The binder covers a patch of phospholipase D from a Chlamydiia bacterium that is built mostly from loops and short stretches of helix, with aromatic, polar and positively charged side chains lying close together. It is a 66-residue helical minibinder. Nothing here has been tested at the bench: the structures and all effects on binding are a model's predictions.

Target sequence, possibly one domain of the enzyme: MKLIALLIISAFLSAAEVQTYMSPSENVEKALVDAIQNEKKGIKVAIYTFTNKRIAKALVDAKNRGVAVEVLVDPFSVKLGGAVSTLLDADVPVYVYIPEGKNCWTSILHHKFCLFEEMKGVWTGSYNFTYKAENSNSENAVLITGDEAGYQKFDNEFNTLKSNRTEVVTKKEKTPTIKGND

Starting binder: SDDDDAENEKQLKVAEDMIREMLAAGVDQSEPLDALEDALGLSPKQQKKFDKMLARVKAEHAAEQQ

A model of the two together, with the target as the first chain:
């Protein structure tokens, strides 16, 4: 009697869940924004290219709700301005990857993931935070929940990069190279 | 306006310099170009200028590899 009940409970507690998203046929941007809006505790982002202002605004709104938000970016995204500037203006902590070599093209932060602390969620895939990733390129993203070991591995990667391979971006030290059209 | 045209020409020159750096480093992926075009916010007219510039820069780079 008791042994059968323990086996049943164990089986229910071990299931991981994966939600899948494909662009451009699905609205991947909305799915990510919704995940950000629903998180109540902490969000960690590691992203190569970040130009999407709606995602940037969602991260700012999360910070304003009291969610702990941290963002790792490649130096290329700092040069692009726009989205990173929005984060900096709102005092969202931004860390820039330190490339090995003489320029930012030879060693890059190529991750495209988000961590959601309360849900223990891992968002990952090929989806950059760009207009073309949403509207033109064929991209994928997944949200994985219920995989504690997987979440911890991504969290360890984020923390290692932040401590060892990045520097803090300040508003005064980073002037964007591209201004863009309004 | 004419002021916007002058600023757009400056931004296209900055973009050209970045593209030359990408090519010199052996970047053969369109991924950083996608983000650069997003950041520039090009009108259809400006897109034609960008496309001509990109084709020219690629051709010059290919000739340098000869």

The binder's first helix runs from the target's I178 and K179 to its W105. The second helix sets E31 among the target's Y48, H110, K112 and N128, and places D34, E37 and D38 near the target's T51, Y131 and K132. Each round mutates the current lead, which at first is the starting binder.

Round 1 compares E37K and Q46N with the current lead, and predicted binding favors the lead by a large margin. In the second helix, E37 forms a salt bridge with the target's K132, whereas K37 finds no lasting partner. Position 46, in the third helix, stays off the target in both designs. Putting a positive charge near a lysine is the likelier cause, although the mutations are not tested apart.

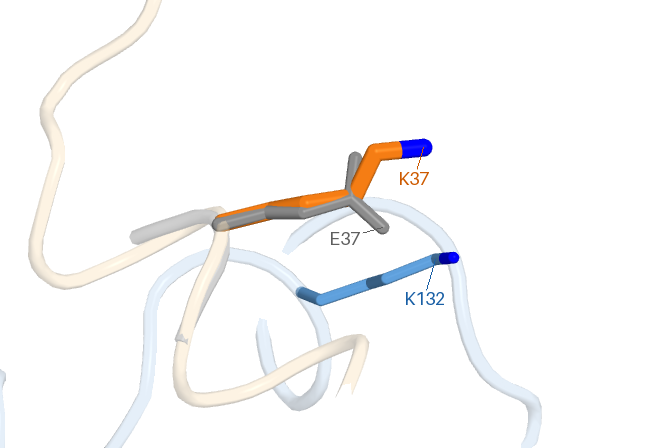
E37K beside the target's K132, with the old side chain in gray, the new one in orange and the target in blue. Here and below, any dashes link polar atoms that lie close in one sampled model; the text goes by what most predictions agree on, which may be fewer bonds.

In round 2, E31D, P32E and Q46E are likely to be very detrimental to binding. The shorter D31 keeps the hydrogen bonds to the target's H110 and N128 but loses the salt bridge to K112. E32 retains proline's contact with the target's F76 and adds a hydrogen bond to Y48, while position 46 remains uninvolved. Glutamate's extra reach may matter at 31, and replacing a rigid proline with a neighboring acid may carry its own cost.

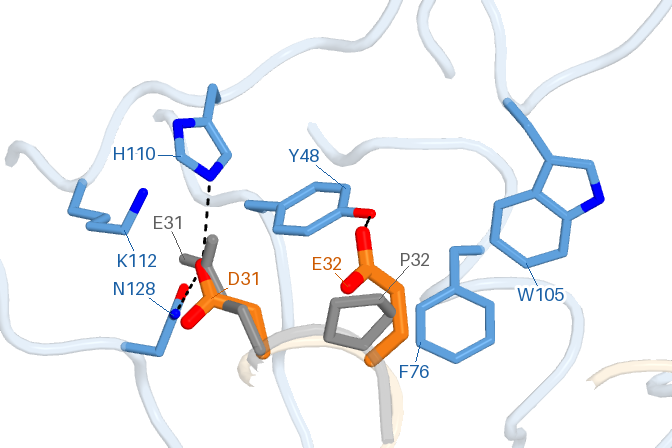
E31D and P32E with the target's Y48, F76, W105, H110, K112 and N128.

Round 3 introduces L36V and D38R, which our model estimates to diminish binding greatly. In the lead, L36 rests against the target's I178, and D38 hydrogen bonds to the target's T51 and the backbone of Y131. The variant cannot be placed reliably, so its contacts are unknown. Arginine is plausibly a poor fit, since it is bulky and cannot accept hydrogen bonds as a carboxylate does.

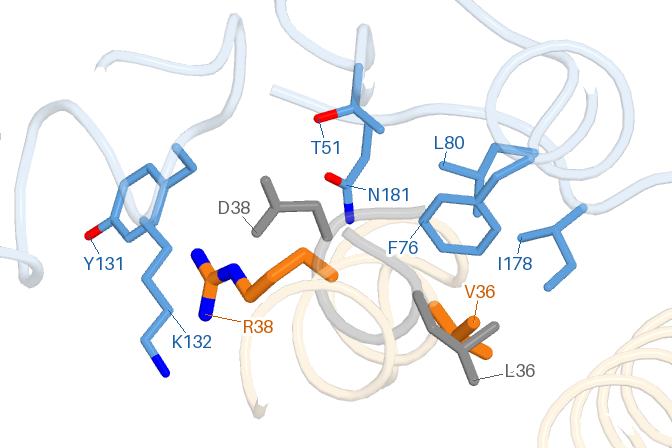
D38R and L36V with the target's T51, F76, L80, Y131, K132, I178 and N181.

With M22I and E31L in round 4, predicted binding appears sharply diminished. In the first helix, M22 touches both F76 and W105 of the target, but the shorter, branched I22 reaches only W105. L31 merely grazes the target's Y48 and H110, and glutamate's hydrogen bonds and salt bridge are gone. A hydrocarbon side chain seems ill suited to this polar site, though M22I may share the blame.

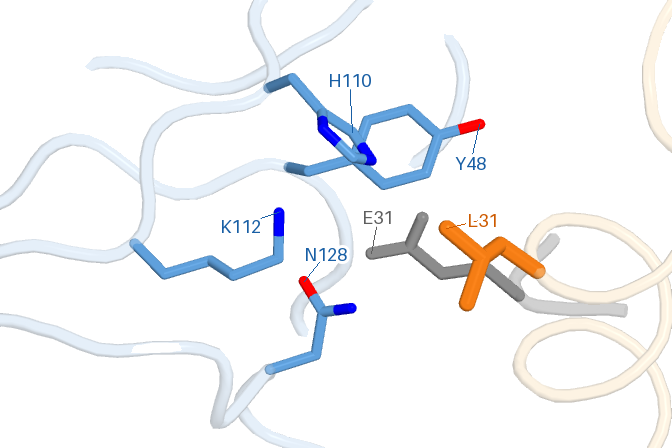
E31L with the target's Y48, H110, K112 and N128.

In round 5, E31S, L36V and L42Q are predicted to weaken binding severely. The model settles on no trustworthy arrangement of the complex. Serine lacks the length and charge that E31 offers the target's K112, and valine shortens the side chain facing the target's I178. L42, in the loop after the second helix, has no regular target contact in the lead, so any effect there may be indirect.

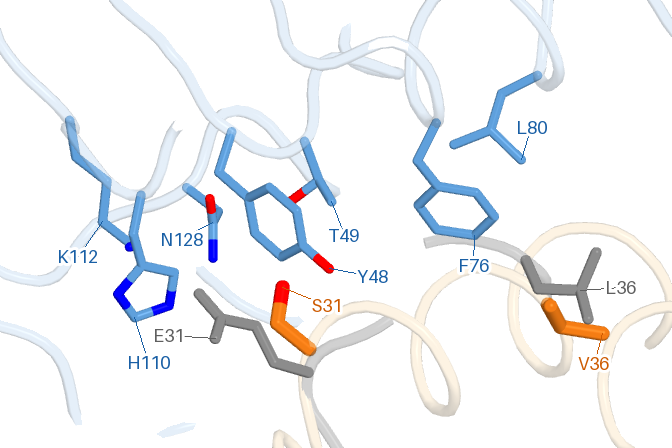
E31S and L36V, superposed on the earlier design's pose, with the target's Y48, T49, F76, L80, H110, K112 and N128.

Round 6 sets V14L, E31S and L42A against the current lead, and the predicted advantage goes to the lead. S31 still touches the target's Y48 and hydrogen bonds to N128, but no longer engages H110 or K112. The binder's Q29 picks up a hydrogen bond to H110 instead. L14 meets the target's T177 where valine met I178, and A42 only brushes N181. The missing charge at 31 is again a reasonable suspect.

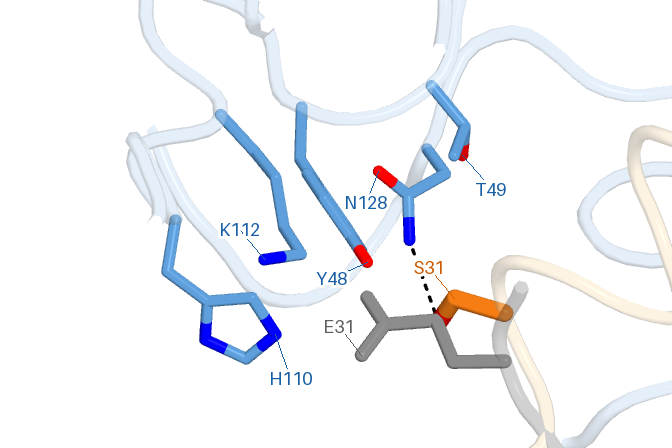
E31S with the target's Y48, T49, H110, K112 and N128.

Round 7 tests L36V alone, and it is likely to be detrimental to binding. V36 touches the target's F76 in place of I178, and the binder's M18 moves from the target's T177 toward F76 and W105. Valine is smaller than leucine and less comfortable in a helix, either of which could explain the result. The drop is milder than in rounds 3 and 5, suggesting that the accompanying mutations there add to the damage.

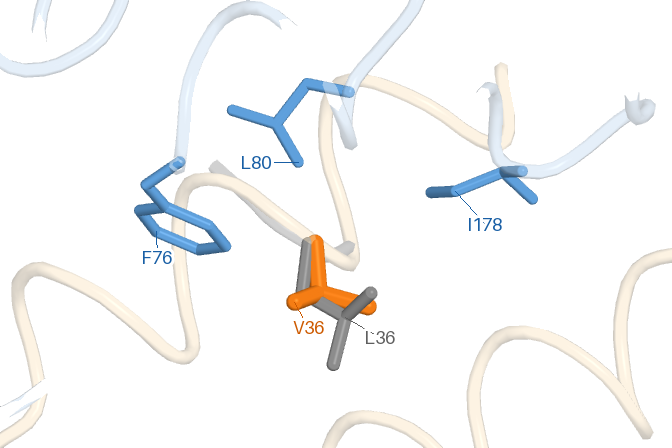
L36V with the target's F76, L80 and I178.

For E21K in round 8, our model estimates diminished binding. In the first helix, E21 lies against the target's W105 and hydrogen bonds to it, while K21 hardly reaches the ring. The indole NH of tryptophan is a hydrogen-bond donor, which a carboxylate can satisfy and a charged lysine cannot. That mismatch probably accounts for the loss.

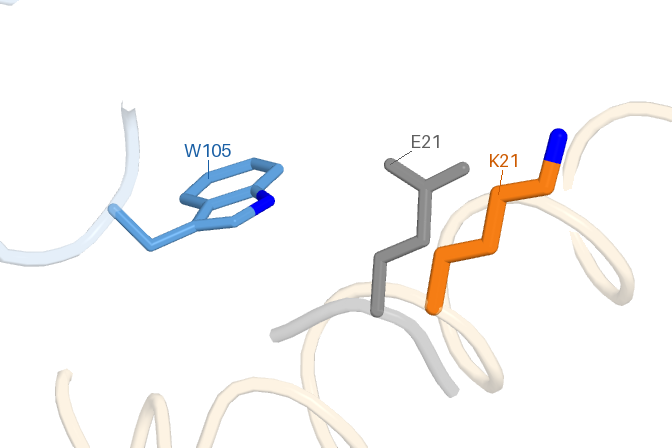
E21K beside the target's W105.

When round 9 brings in P32M, D38E and Q46R, predicted binding appears much reduced. M32 adds the target's W105 to the existing F76 contact. E38 keeps aspartate's hydrogen bonds and also reaches the target's T130 and the backbone of K132, while R46 stays clear of the interface. Farther away, the binder's Q11 lets go of the target's K179. The local gains do not explain the outcome, though larger side chains might disturb how the helices sit.

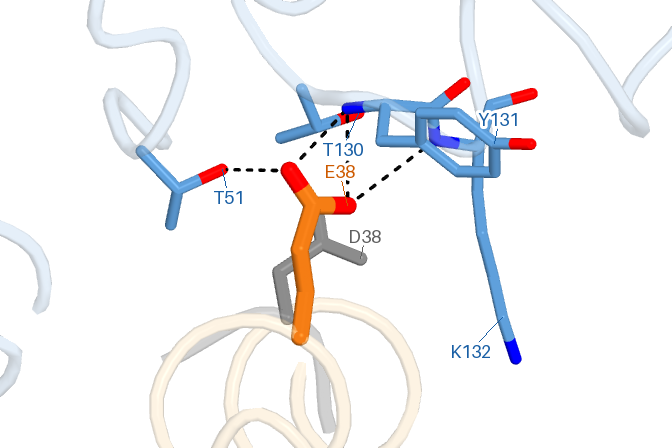
D38E with the target's T51, T130, Y131 and K132.

In round 10, A35S and L42A are expected to weaken binding greatly. A35, in the second helix, sits against the target's T49, whereas S35 meets Y48 and F76, and A42 just skims Y131. The whole binder shifts, with Q11 leaving the target's K179 and V14 leaving I178. A hydroxyl may be unwelcome in the close fit at 35, or losing L42 may loosen the binder's own fold.

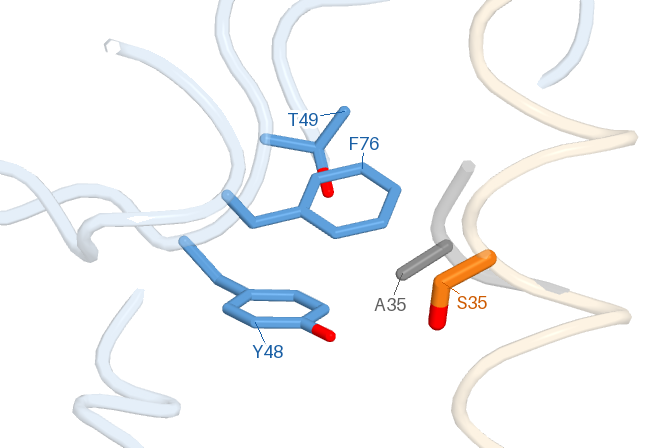
A35S, with the old binder superposed on the new pose, near the target's Y48, T49 and F76.

Round 11 matches Q11D, E21P and E31L against the current lead, which holds a large predicted advantage. No dependable placement emerges for the variant. In the lead, these positions hydrogen bond to the target's K179 backbone, to W105, and to H110 and N128, respectively. Proline is likely to distort the first helix and leucine removes the polar group at 31, so little can be concluded about D11.

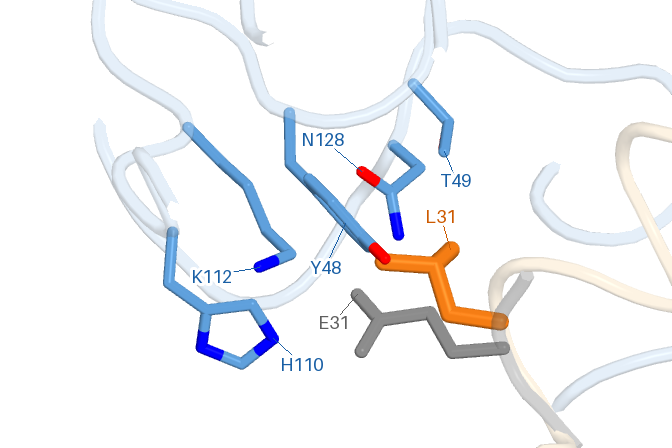
E31L, superposed on the earlier design's pose, with the target's Y48, T49, H110, K112 and N128.

In round 12, E37D and L40M are likely to be strongly detrimental to binding. D37 preserves the salt bridge to the target's K132, but M40, at the end of the second helix, loses leucine's contact with the target's I178. The binder's M18 and M22 also part from the target's T177 and F76, respectively. Poorer hydrophobic packing is the more visible explanation, although the shorter acid may contribute.

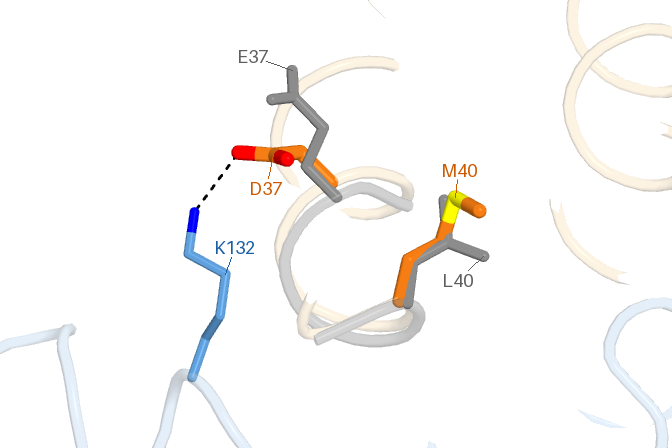
L40M and E37D, with the old binder superposed on the new pose, and the target's K132.

Round 13 makes V27A, and our model estimates that it boosts binding. Position 27 lies in the loop between the first two helices and touches the target's W105 as either valine or alanine. The contacts therefore do not explain the gain, though removing a branch next to the backbone might ease the turn. This variant becomes the current lead.

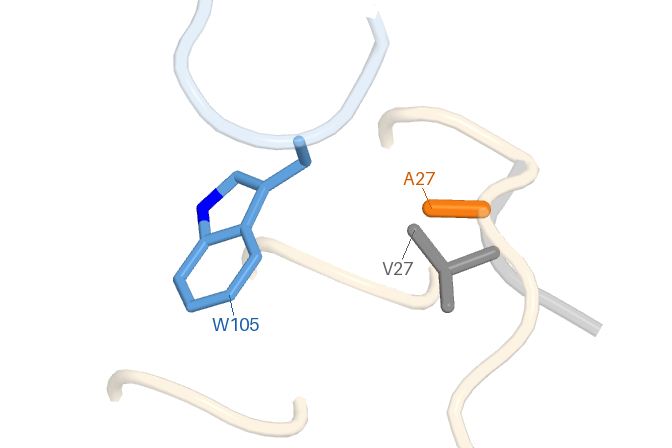
V27A beside the target's W105.

With K13A in round 14, predicted binding appears essentially unaffected. Neither lysine nor alanine at this first-helix position holds a contact with the target, and a new touch between the binder's Q11 and the target's I178 brings no evident benefit. The lead keeps K13.

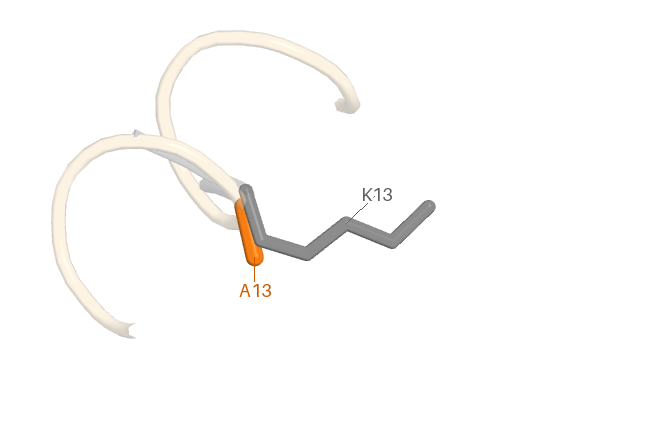
K13A, with no target residue near enough to be drawn.

In round 15, Q11D, V14L and Q29L are predicted to strengthen binding. Where Q11 hydrogen bonds to the backbone of the target's K179, D11 bonds to both K179 and G180 and also lies against I178. A carboxylate suits the backbone NH groups often exposed at the start of a helix. L14 extends valine's contact with the target's I178 to P176 and T177, while position 29 has no persistent target contact before or after.

The gain cannot be assigned to one mutation, but the presence of D11 and L14 here suggests that their companions drove the losses in rounds 11 and 6. All three mutations join A27 in the current lead.

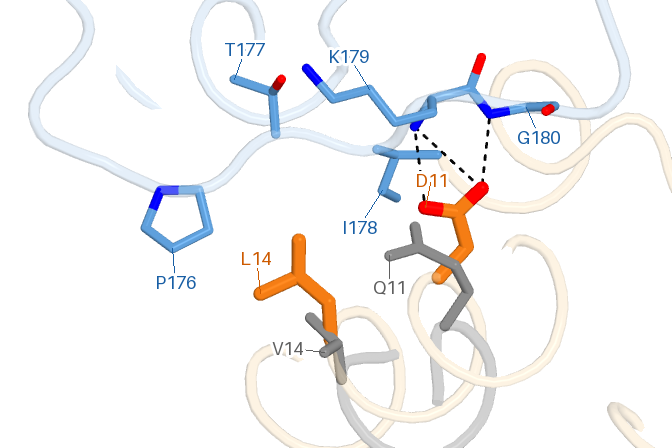
Q11D and V14L with the target's P176, T177, I178, K179 and G180.

Round 16 compares L14Y and A27L with the current lead, and the predicted advantage goes to the variant. Y14 keeps leucine's contacts, adds the target's K79 and hydrogen bonds to the backbone of P176, making use of both its ring and its hydroxyl. L27 stays on the target's W105 and extends to I108. The backbone hydrogen bond from the binder's G41 to the target's N181 is lost. Either mutation could supply the gain, and both are kept. Since leucine is accommodated at 27, small size alone is unlikely to be the lesson of round 13.

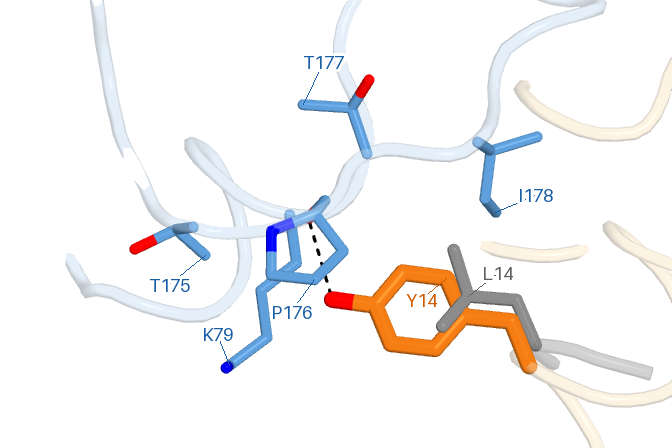
L14Y with the target's K79, T175, P176, T177 and I178.

The round 16 variant is the best design overall, carrying Q11D, V14Y, V27L and Q29L relative to the start. Its predicted binding is far better than the starting binder's, and its interface is modelled with confidence.

Final binder: SDDDDAENEKDLKYAEDMIREMLAAGLDLSEPLDALEDALGLSPKQQKKFDKMLARVKAEHAAEQQ

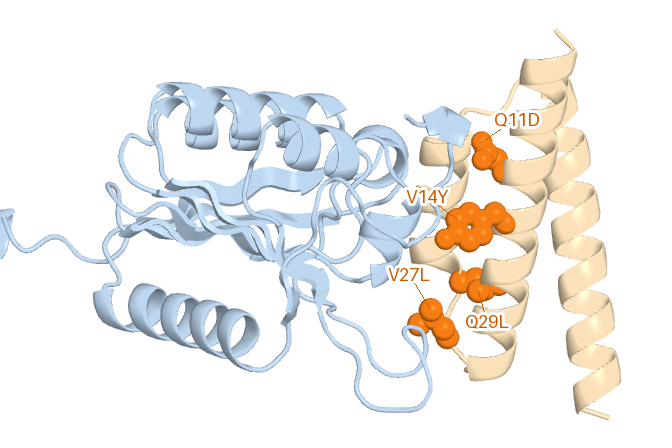
The final complex, with the target in pale blue, the binder in pale orange and the side chains that differ from the start as orange spheres.

Against this target, the predictions favor a binder whose acids meet specific polar partners. These are E31 at the target's H110, K112 and N128, D34 and E37 at K132, D38 at T51 and Y131, and E21 at W105. Every variant that replaces E31 is predicted to bind worse, although each carries other mutations too. Between these polar anchors, the predictions favor keeping the binder's nonpolar M18, M22, P32, A35, L36 and L40 against the target's T49, F76, L80, W105 and I178.

The predicted gains come at the edges of the site, in designs with aspartate at binder position 11 facing the target's K179 and G180 backbone, leucine or tyrosine at 14 along the target's P176 to I178, and alanine or leucine at 27 beside W105. The clearest changes to avoid are lysine at 21 and valine at 36, each tested alone. With less certainty, the predictions also disfavor positive charge at 37 or 38, a shorter or uncharged side chain at 31, serine at 35, methionine at 40, proline within the first helix, and replacing P32 or L42.